Designing a minibinder against an NlpC/P60 domain

A surface that mixes charged side chains with hydrocarbon and exposed backbone poses a problem of compensation. Every polar group that a binder covers gives up water and needs a partner in return, while nonpolar patches call for a close fit. The site considered here, on an NlpC/P60 domain-containing protein from Hyphomicrobiales, presents all of these features across its strands, loops and helices.

Target sequence: MSHWTNRYVGTPYHEFGHTFEGVHCWGLAVLVYAEELRITLPTYSGCYVSLEEQEQIAALVDGERRDPVWREVAGARTFDLVTFRRGRLETHIGIVVSPGLMLHVTADDQAKIEHYNTGKWQPRLTGTYRHVATTKRGGA

Starting binder, 72 residues: KRIIIPVSMSGLDNFDESFIKKVIEAYELQKKFYEEGDDDDDDNEVEFQNENGIRYTPDQLLFIYKEVYLSQ

The two are predicted to dock like this:
């Protein structure tokens, strides 16, 4: 069973994790982007805040403003991030495997693949976001 | 409800007809639980677990089957 997602499935949940020893929802995205795309994402704790808020926190930590790296998109493709509301103070994040299907992890579980375009995640979906470093501009 | 179906490591490397049938049945059961359950969304899971404790969803297994075995 040879697919790039296979190495991440089963990774345990850790509240502050971004390695194969354990991940939270944002930490899983950090791990996948580093391993598959060689893109370094910020490793701060903040899984339960929006991507915009995470960028604001990174700017405070770094002491400098950064240009936004996430662009909202209408159609999902592999490695996009999908975001979800689970309450007022909670935003969950998954990594798109293919349109409608994500790799993600929740507390007290292990990293797994689920559909987000049906079932319990569908009504919670708040947006789909693409990293500027994964966008082709020359062939468009 | 979370239903855990044991699977061997070799079974996950070979998607024979009987295993795929089980995966499809698990996916449909999971969907039926969600449609019938109105208060326990987090408990509507059917998963396959190997000897090392790694769990696989029917969603993943169907995706892998389509991508690896059917899309050649």

All structures and effects on binding described here come from calculation, and none from measurement. Each mutant is made from the best design so far and compared with it. Changes are always in the binder, and residues of the target are identified as such.

1. The first mutant changes Q to K at position 60, in the binder's third helix, where the glutamine rests against target V9 and I113. It is predicted to bind much more weakly. No reliable bound arrangement emerges. Lysine probably suffers from bringing a full charge to a nonpolar patch that cannot replace its water.

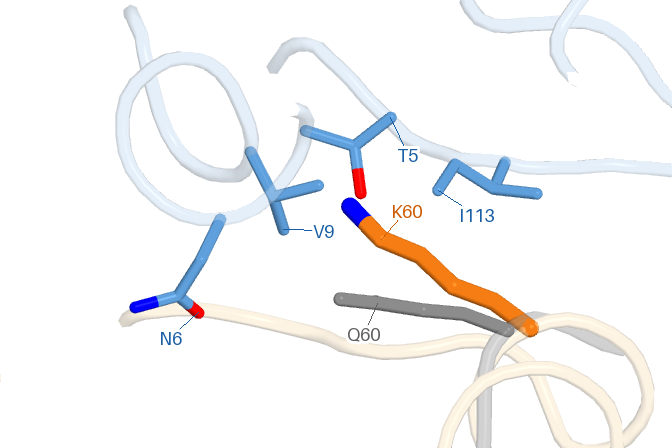
Q to K at position 60, overlaid on the earlier pose near target T5, N6, V9 and I113, with the old side chain gray, the new one orange and target residues blue. Throughout, dashed lines are the polar contacts of just the one model drawn; the text follows the consensus of the predictions, so the two can differ.

2. G53, in the binder's third strand, makes a backbone hydrogen bond to target Q110. Changing G to H at position 53 sends computed binding sharply down. The model cannot place this mutant with confidence. Glycine permits backbone angles and tight spaces that other residues do not, and either may be needed here.

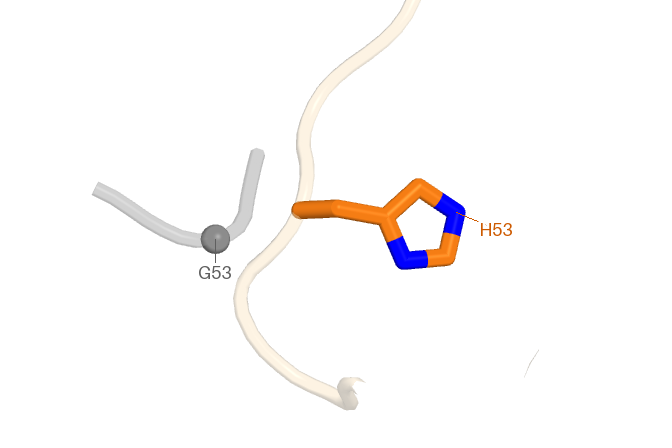
G to H at position 53, overlaid on the earlier pose, with no target residue close enough to draw.

3. The same glycine, with its backbone bond to target Q110, is changed from G to L at position 53. The calculation strongly disfavors the mutant, and its placement is uncertain. Since polar and nonpolar replacements fare alike, the likely difficulty is having a bulky side chain at all, perhaps because it distorts the binder's own strand.

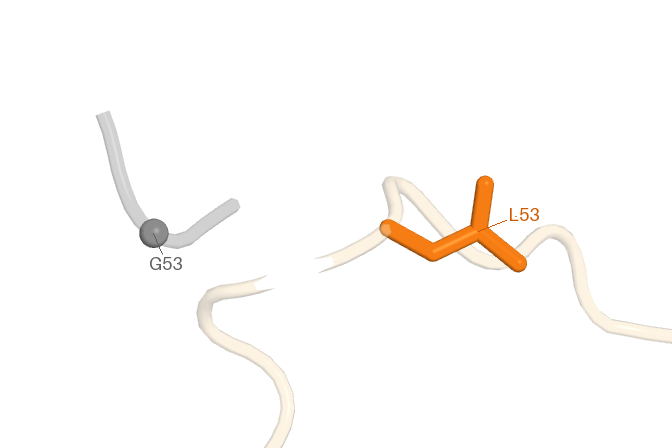
G to L at position 53, overlaid on the earlier pose, with no target residue close enough to draw.

4. Next along the strand, I54 lies against target V9. The change of I to H at position 54 is predicted to be very harmful, leaving no dependable picture of the complex. Isoleucine suits both a strand and a valine neighbor, so a polar ring plausibly weakens the local structure and the hydrophobic contact together.

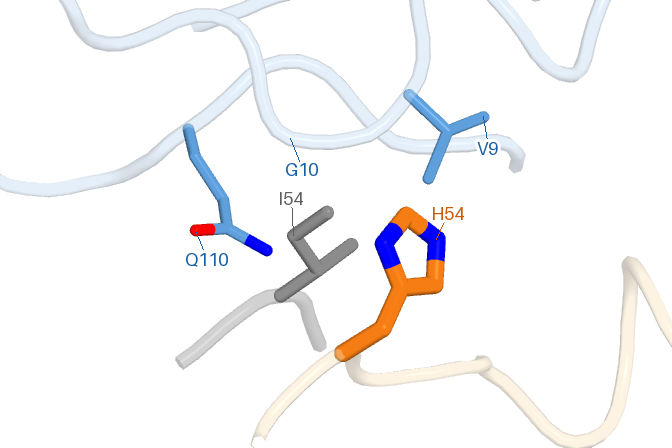
I to H at position 54, with target V9, G10 and Q110.

5. F15, in a binder loop, leans on target M1. With F to I at position 15, computed binding is essentially unchanged, and the starting design is kept. The isoleucine makes no lasting contact, and binder I64 also loses touch with M1. Covering this terminal methionine appears to be worth little.

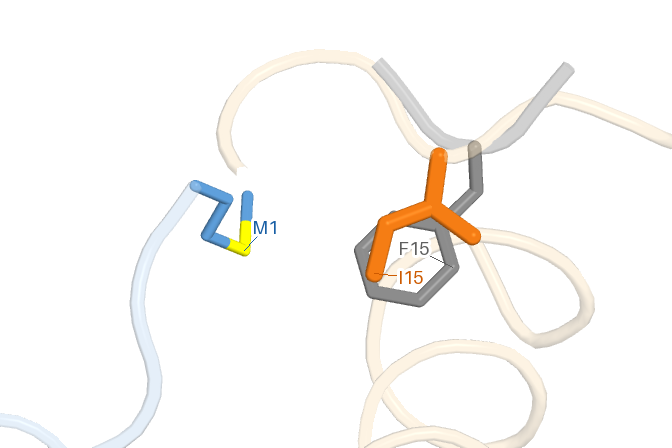
F to I at position 15, with target M1.

6. This mutant combines D to W at position 41 with I to L at position 64. The loop residue D41 only grazes target R124, while I64, in the third helix, sits against target M1 and H3. The mutant is predicted to bind more tightly and becomes the best design so far. W41 lies against target R86 and R124, L64 keeps the isoleucine's partners, and binder V68 now reaches H3. An indole can pair well with arginine, and leucine may seat the helix better, but this comparison cannot divide the credit.

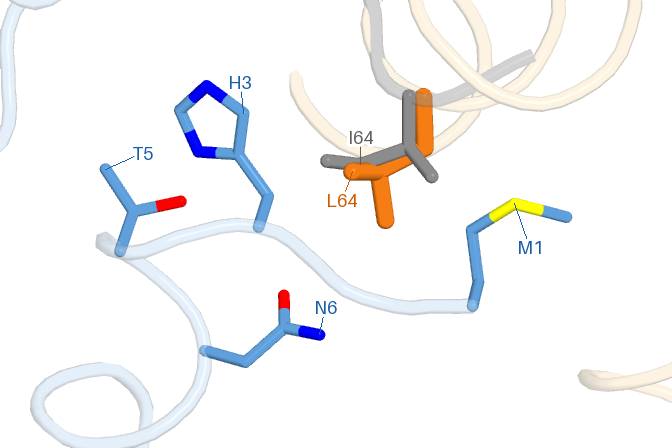
I to L at position 64, with target M1, H3, T5 and N6.

7. D to N at position 40 is paired with R to E at position 55. D40, in a loop, has no persistent partner on the target. R55, in the third strand, forms a salt bridge with target D109 and lies along target Q110, bonding to it through the backbone. Computed binding falls steeply, and no trustworthy complex is found. Placing a carboxylate beside D109 is the likelier cause, though the two changes are not tested apart.

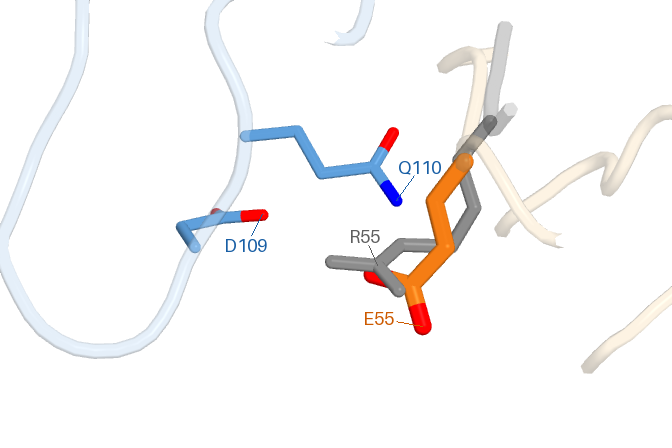
R to E at position 55, overlaid on the earlier pose near target D109 and Q110.

8. Here the changes are W to Y at position 41 and F to L at position 63. W41 touches target R86 and R124, and F63, in the third helix, fits against target H3, V97 and L101. The pair is strongly disfavored by the calculation. Y41 has no steady hold on the target, whereas L63 retains the phenylalanine's neighbors. Binder E67 gains a hydrogen bond to H3, and binder L64 leaves target M1. Leucine may fill its hydrophobic patch less completely, but the loop change could also contribute.

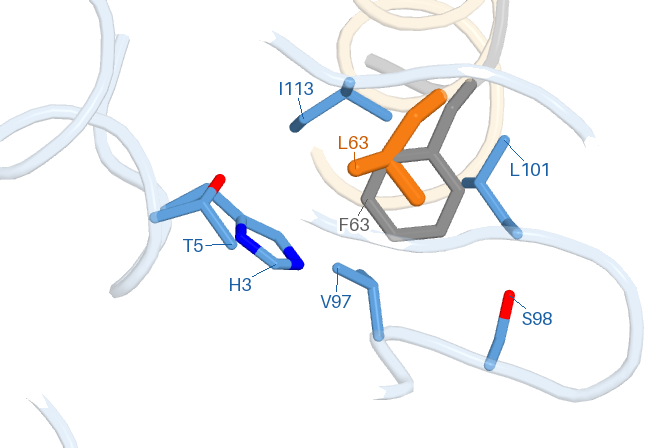
F to L at position 63, with target H3, T5, V97, S98, L101 and I113.

9. E35, in the second helix, makes no regular contact with the target. Changing E to R at position 35 gives a mutant predicted to bind more weakly. The arginine finds no partner either, while binder W41 loses target R124 and binder E45 is no longer near the like charge of target D109. The effect seems indirect, and the contacts do not clearly explain it.

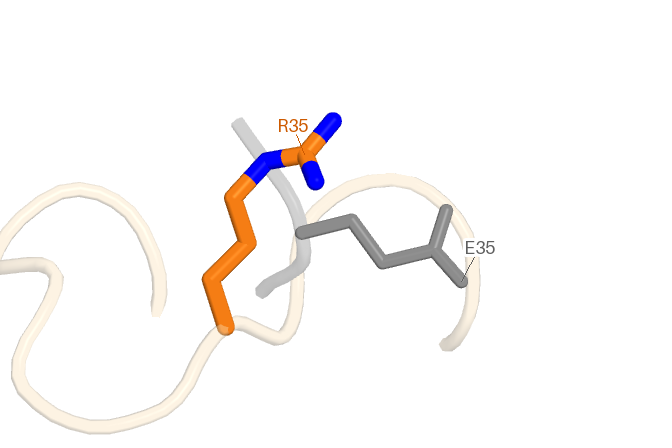
E to R at position 35, with no target residue close enough to draw.

10. The change of W to D at position 41 replaces the ring lying against target R86 and R124 with the original aspartate. It is predicted to be harmless, though it offers no gain, so W41 stays. D41 forms a salt bridge with R124, while binder R2 loses its bridge to target D109. Because this mutant differs from the start only by L64, the leucine probably accounts for much of the gain in mutant 6. The apparent dispensability of the tryptophan also shifts suspicion toward L63 in mutant 8.

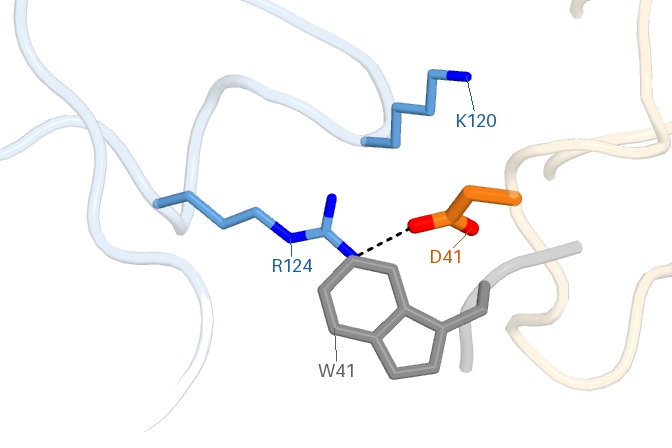
W to D at position 41 near target K120 and R124, with the old binder overlaid on the new pose.

11. D to E at position 13 accompanies E to V at position 47. D13, in the first helix, just brushes target M1. E47, in the second strand, forms a salt bridge with target K112 but lies near the like charge of target D109. Much weaker binding is predicted, with no well-defined placement. Valine may be a poor fit among these charges, although the change at position 13 cannot be excluded.

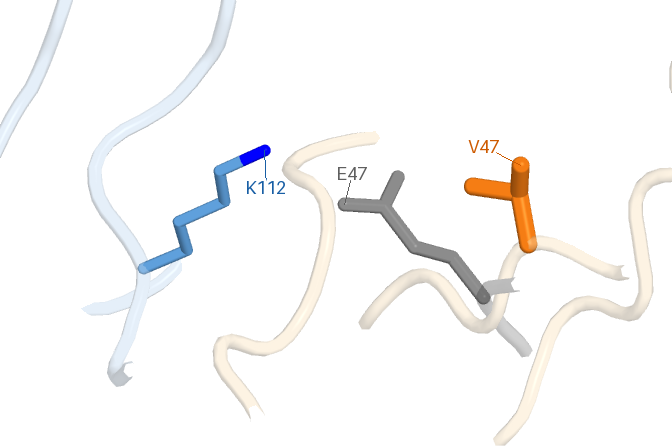
E to V at position 47, overlaid on the earlier pose near target K112.

12. This mutant carries I to T at position 54 and F to Y at position 63. I54 covers target V9 and G10, and F63 meets target H3, V97 and L101. The combination is predicted to be severely harmful, and the binder's position becomes uncertain. Each change introduces a hydroxyl at a largely nonpolar contact, so either or both could carry a cost in lost hydration.

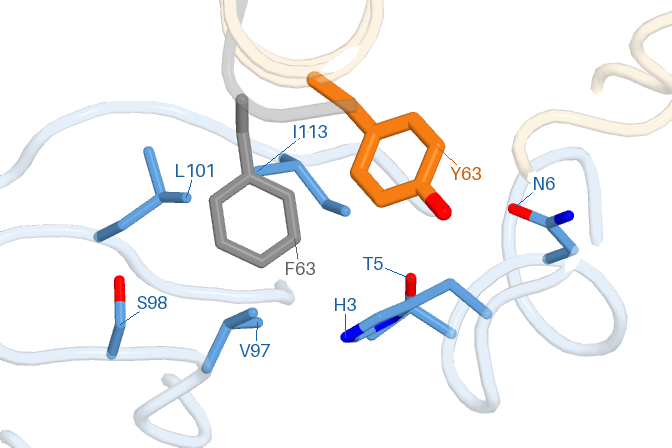
F to Y at position 63, overlaid on the earlier pose near target H3, T5, V97, L101 and I113.

13. Y to D at position 34 is made together with Q to D at position 60. Y34, in the second helix, rests on target G119 and K120 and hydrogen-bonds to the G119 backbone, while Q60 contacts target V9 and I113. Computed binding drops greatly. D34 still touches G119 but loses the hydrogen bond and K120, and D60 keeps only I113. Short, charged side chains probably cover both patches poorly, and their separate shares are unknown.

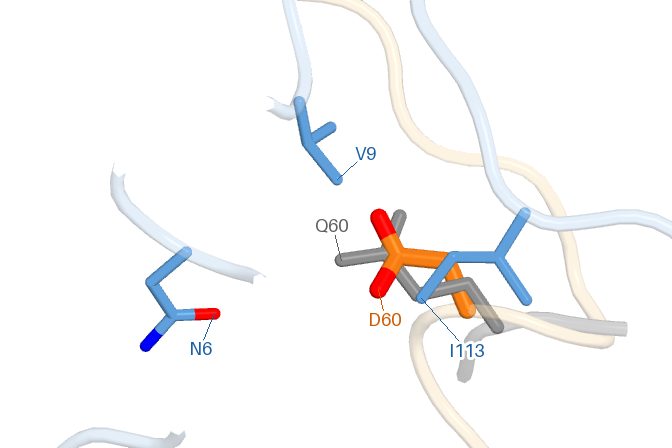
Q to D at position 60, with target N6, V9 and I113.

14. E to Q at position 47 neutralizes the residue that bridges to target K112 and sits near target D109. The calculation has no real preference, and E47 is retained. Glutamine makes only glancing contact with either residue, so the loss of an attraction may be offset by the loss of a repulsion. The missing salt bridge alone is therefore unlikely to explain mutant 11.

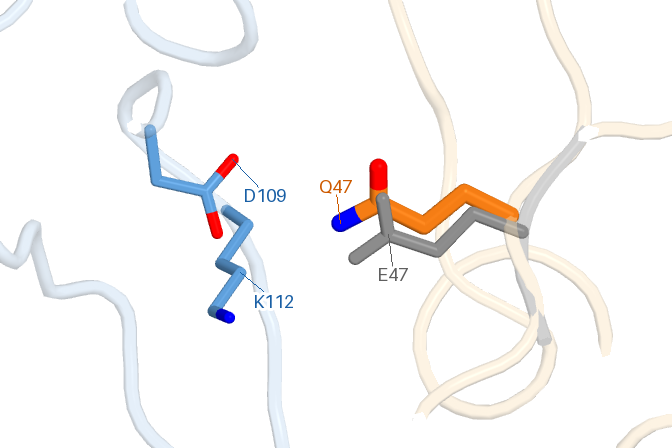
E to Q at position 47, with target D109 and K112.

15. V68, in the third helix, contacts target M1 and H3. With V to Y at position 68, the mutant is predicted to bind about as tightly, and the valine stays. Tyrosine keeps those neighbors, adds target S2 and hydrogen-bonds to its backbone. Extra contact with a chain end may earn little because such ends tend to be mobile and well hydrated.

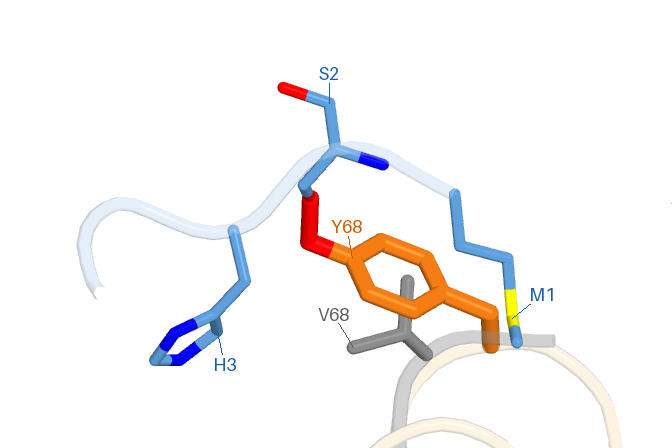
V to Y at position 68, with target M1, S2 and H3.

16. R2, in the first strand, forms a salt bridge with target D109 close to the positive charge of target K112. Changing R to K at position 2 leaves computed binding about level, and the change is not adopted. Lysine reproduces both the attraction and the repulsion, which suggests that arginine's particular shape is unimportant here.

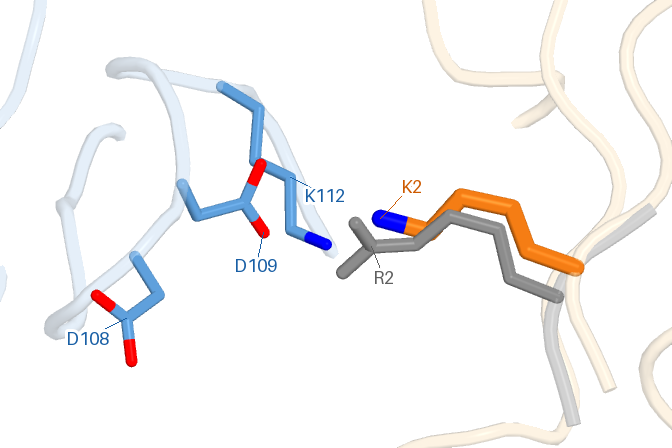
R to K at position 2, with target D108, D109 and K112.

17. Q to Y at position 60 replaces the glutamine lying against target V9 and I113. The calculation favors this mutant, which becomes the best design so far. Y60 keeps both neighbors, extends onto target T5, and hydrogen-bonds to T5 and the backbone of target N6. Binder E45 and E47 also lose their close approaches to the like charges of target E114 and D109, respectively. Unlike lysine or aspartate, tyrosine can cover the nonpolar patch while offering an uncharged polar tip to its rim, which probably explains the gain.

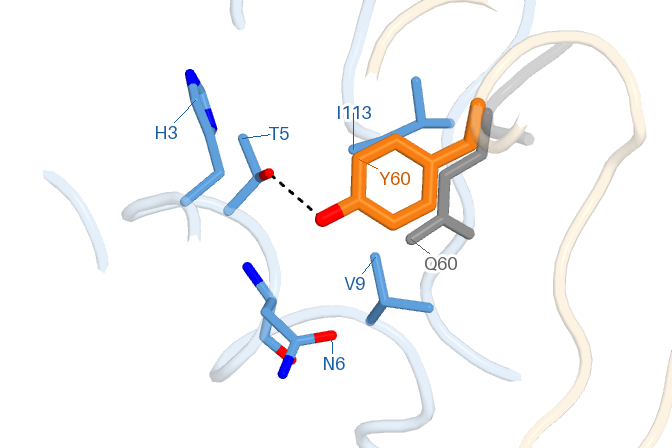
Q to Y at position 60, with target H3, T5, N6, V9 and I113.

18. M to E at position 9, in the first helix, is combined with N to Q at position 50, in the second strand. Neither original residue stays in contact with the target. The pair is predicted to be harmless but no help, and is not carried forward. The new side chains also lack target partners, consistent with positions outside the interface.

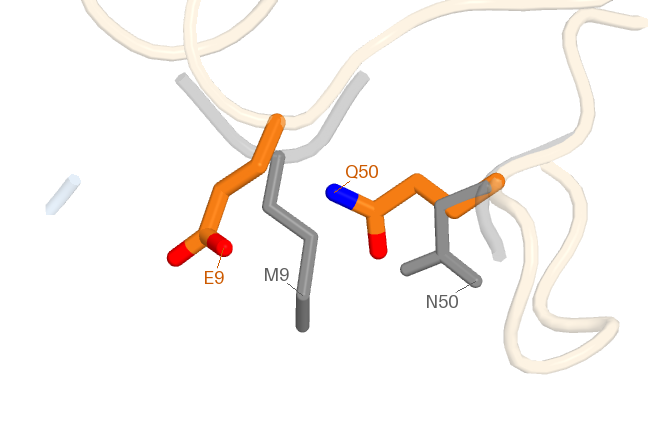
M to E at position 9 and N to Q at position 50, with no target residue close enough to draw.

The best design overall is mutant 17, which carries D to W at position 41, Q to Y at position 60 and I to L at position 64. It is predicted to bind far more tightly than the starting design, and its interface is modelled with confidence.

Final sequence: KRIIIPVSMSGLDNFDESFIKKVIEAYELQKKFYEEGDDDWDDNEVEFQNENGIRYTPDYLLFLYKEVYLSQ

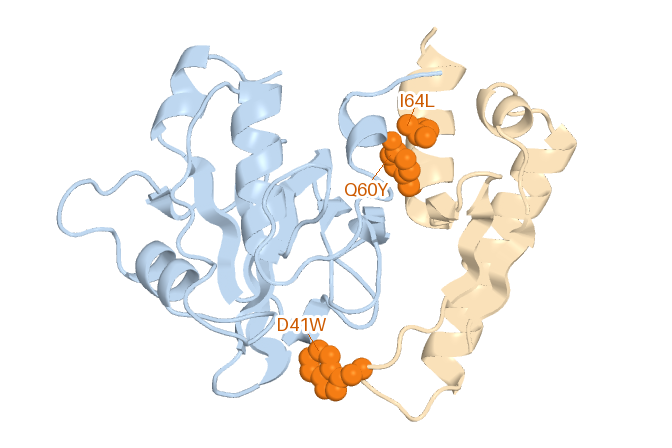
The whole final complex, with the target pale blue, the binder pale orange and the side chains that differ from the start as orange spheres.

The predictions favor an interface built on the binder's third strand and third helix. On the strand, they favor glycine at position 53 and a branched hydrophobic residue at 54 against target V9, with backbone bonds from positions 53 and 55 to target Q110. On the helix, they favor tyrosine at 60, covering target V9 and I113 while bonding to T5 and N6, and probably leucine at 64 beside target H3. Arginine at 55 facing target D109, phenylalanine at 63 against target V97 and L101, and tyrosine at 34 over target G119 and K120 also seem worth keeping, although they are altered only in double mutants. Binder T57 and D59 hydrogen-bond to target I113 and H115, respectively, but go untested.

The edges are more permissive. Position 41 accepts tryptophan or aspartate beside target R124, position 2 either arginine or lysine, and position 47 glutamate or glutamine, while more contact with the target's N-terminus from position 68 brings no computed benefit. The calculations disfavor bulk at 53, polar residues at 54, charge at 60 and arginine at 35, and less certainly an acid at 55 or a smaller or more polar side chain at 63.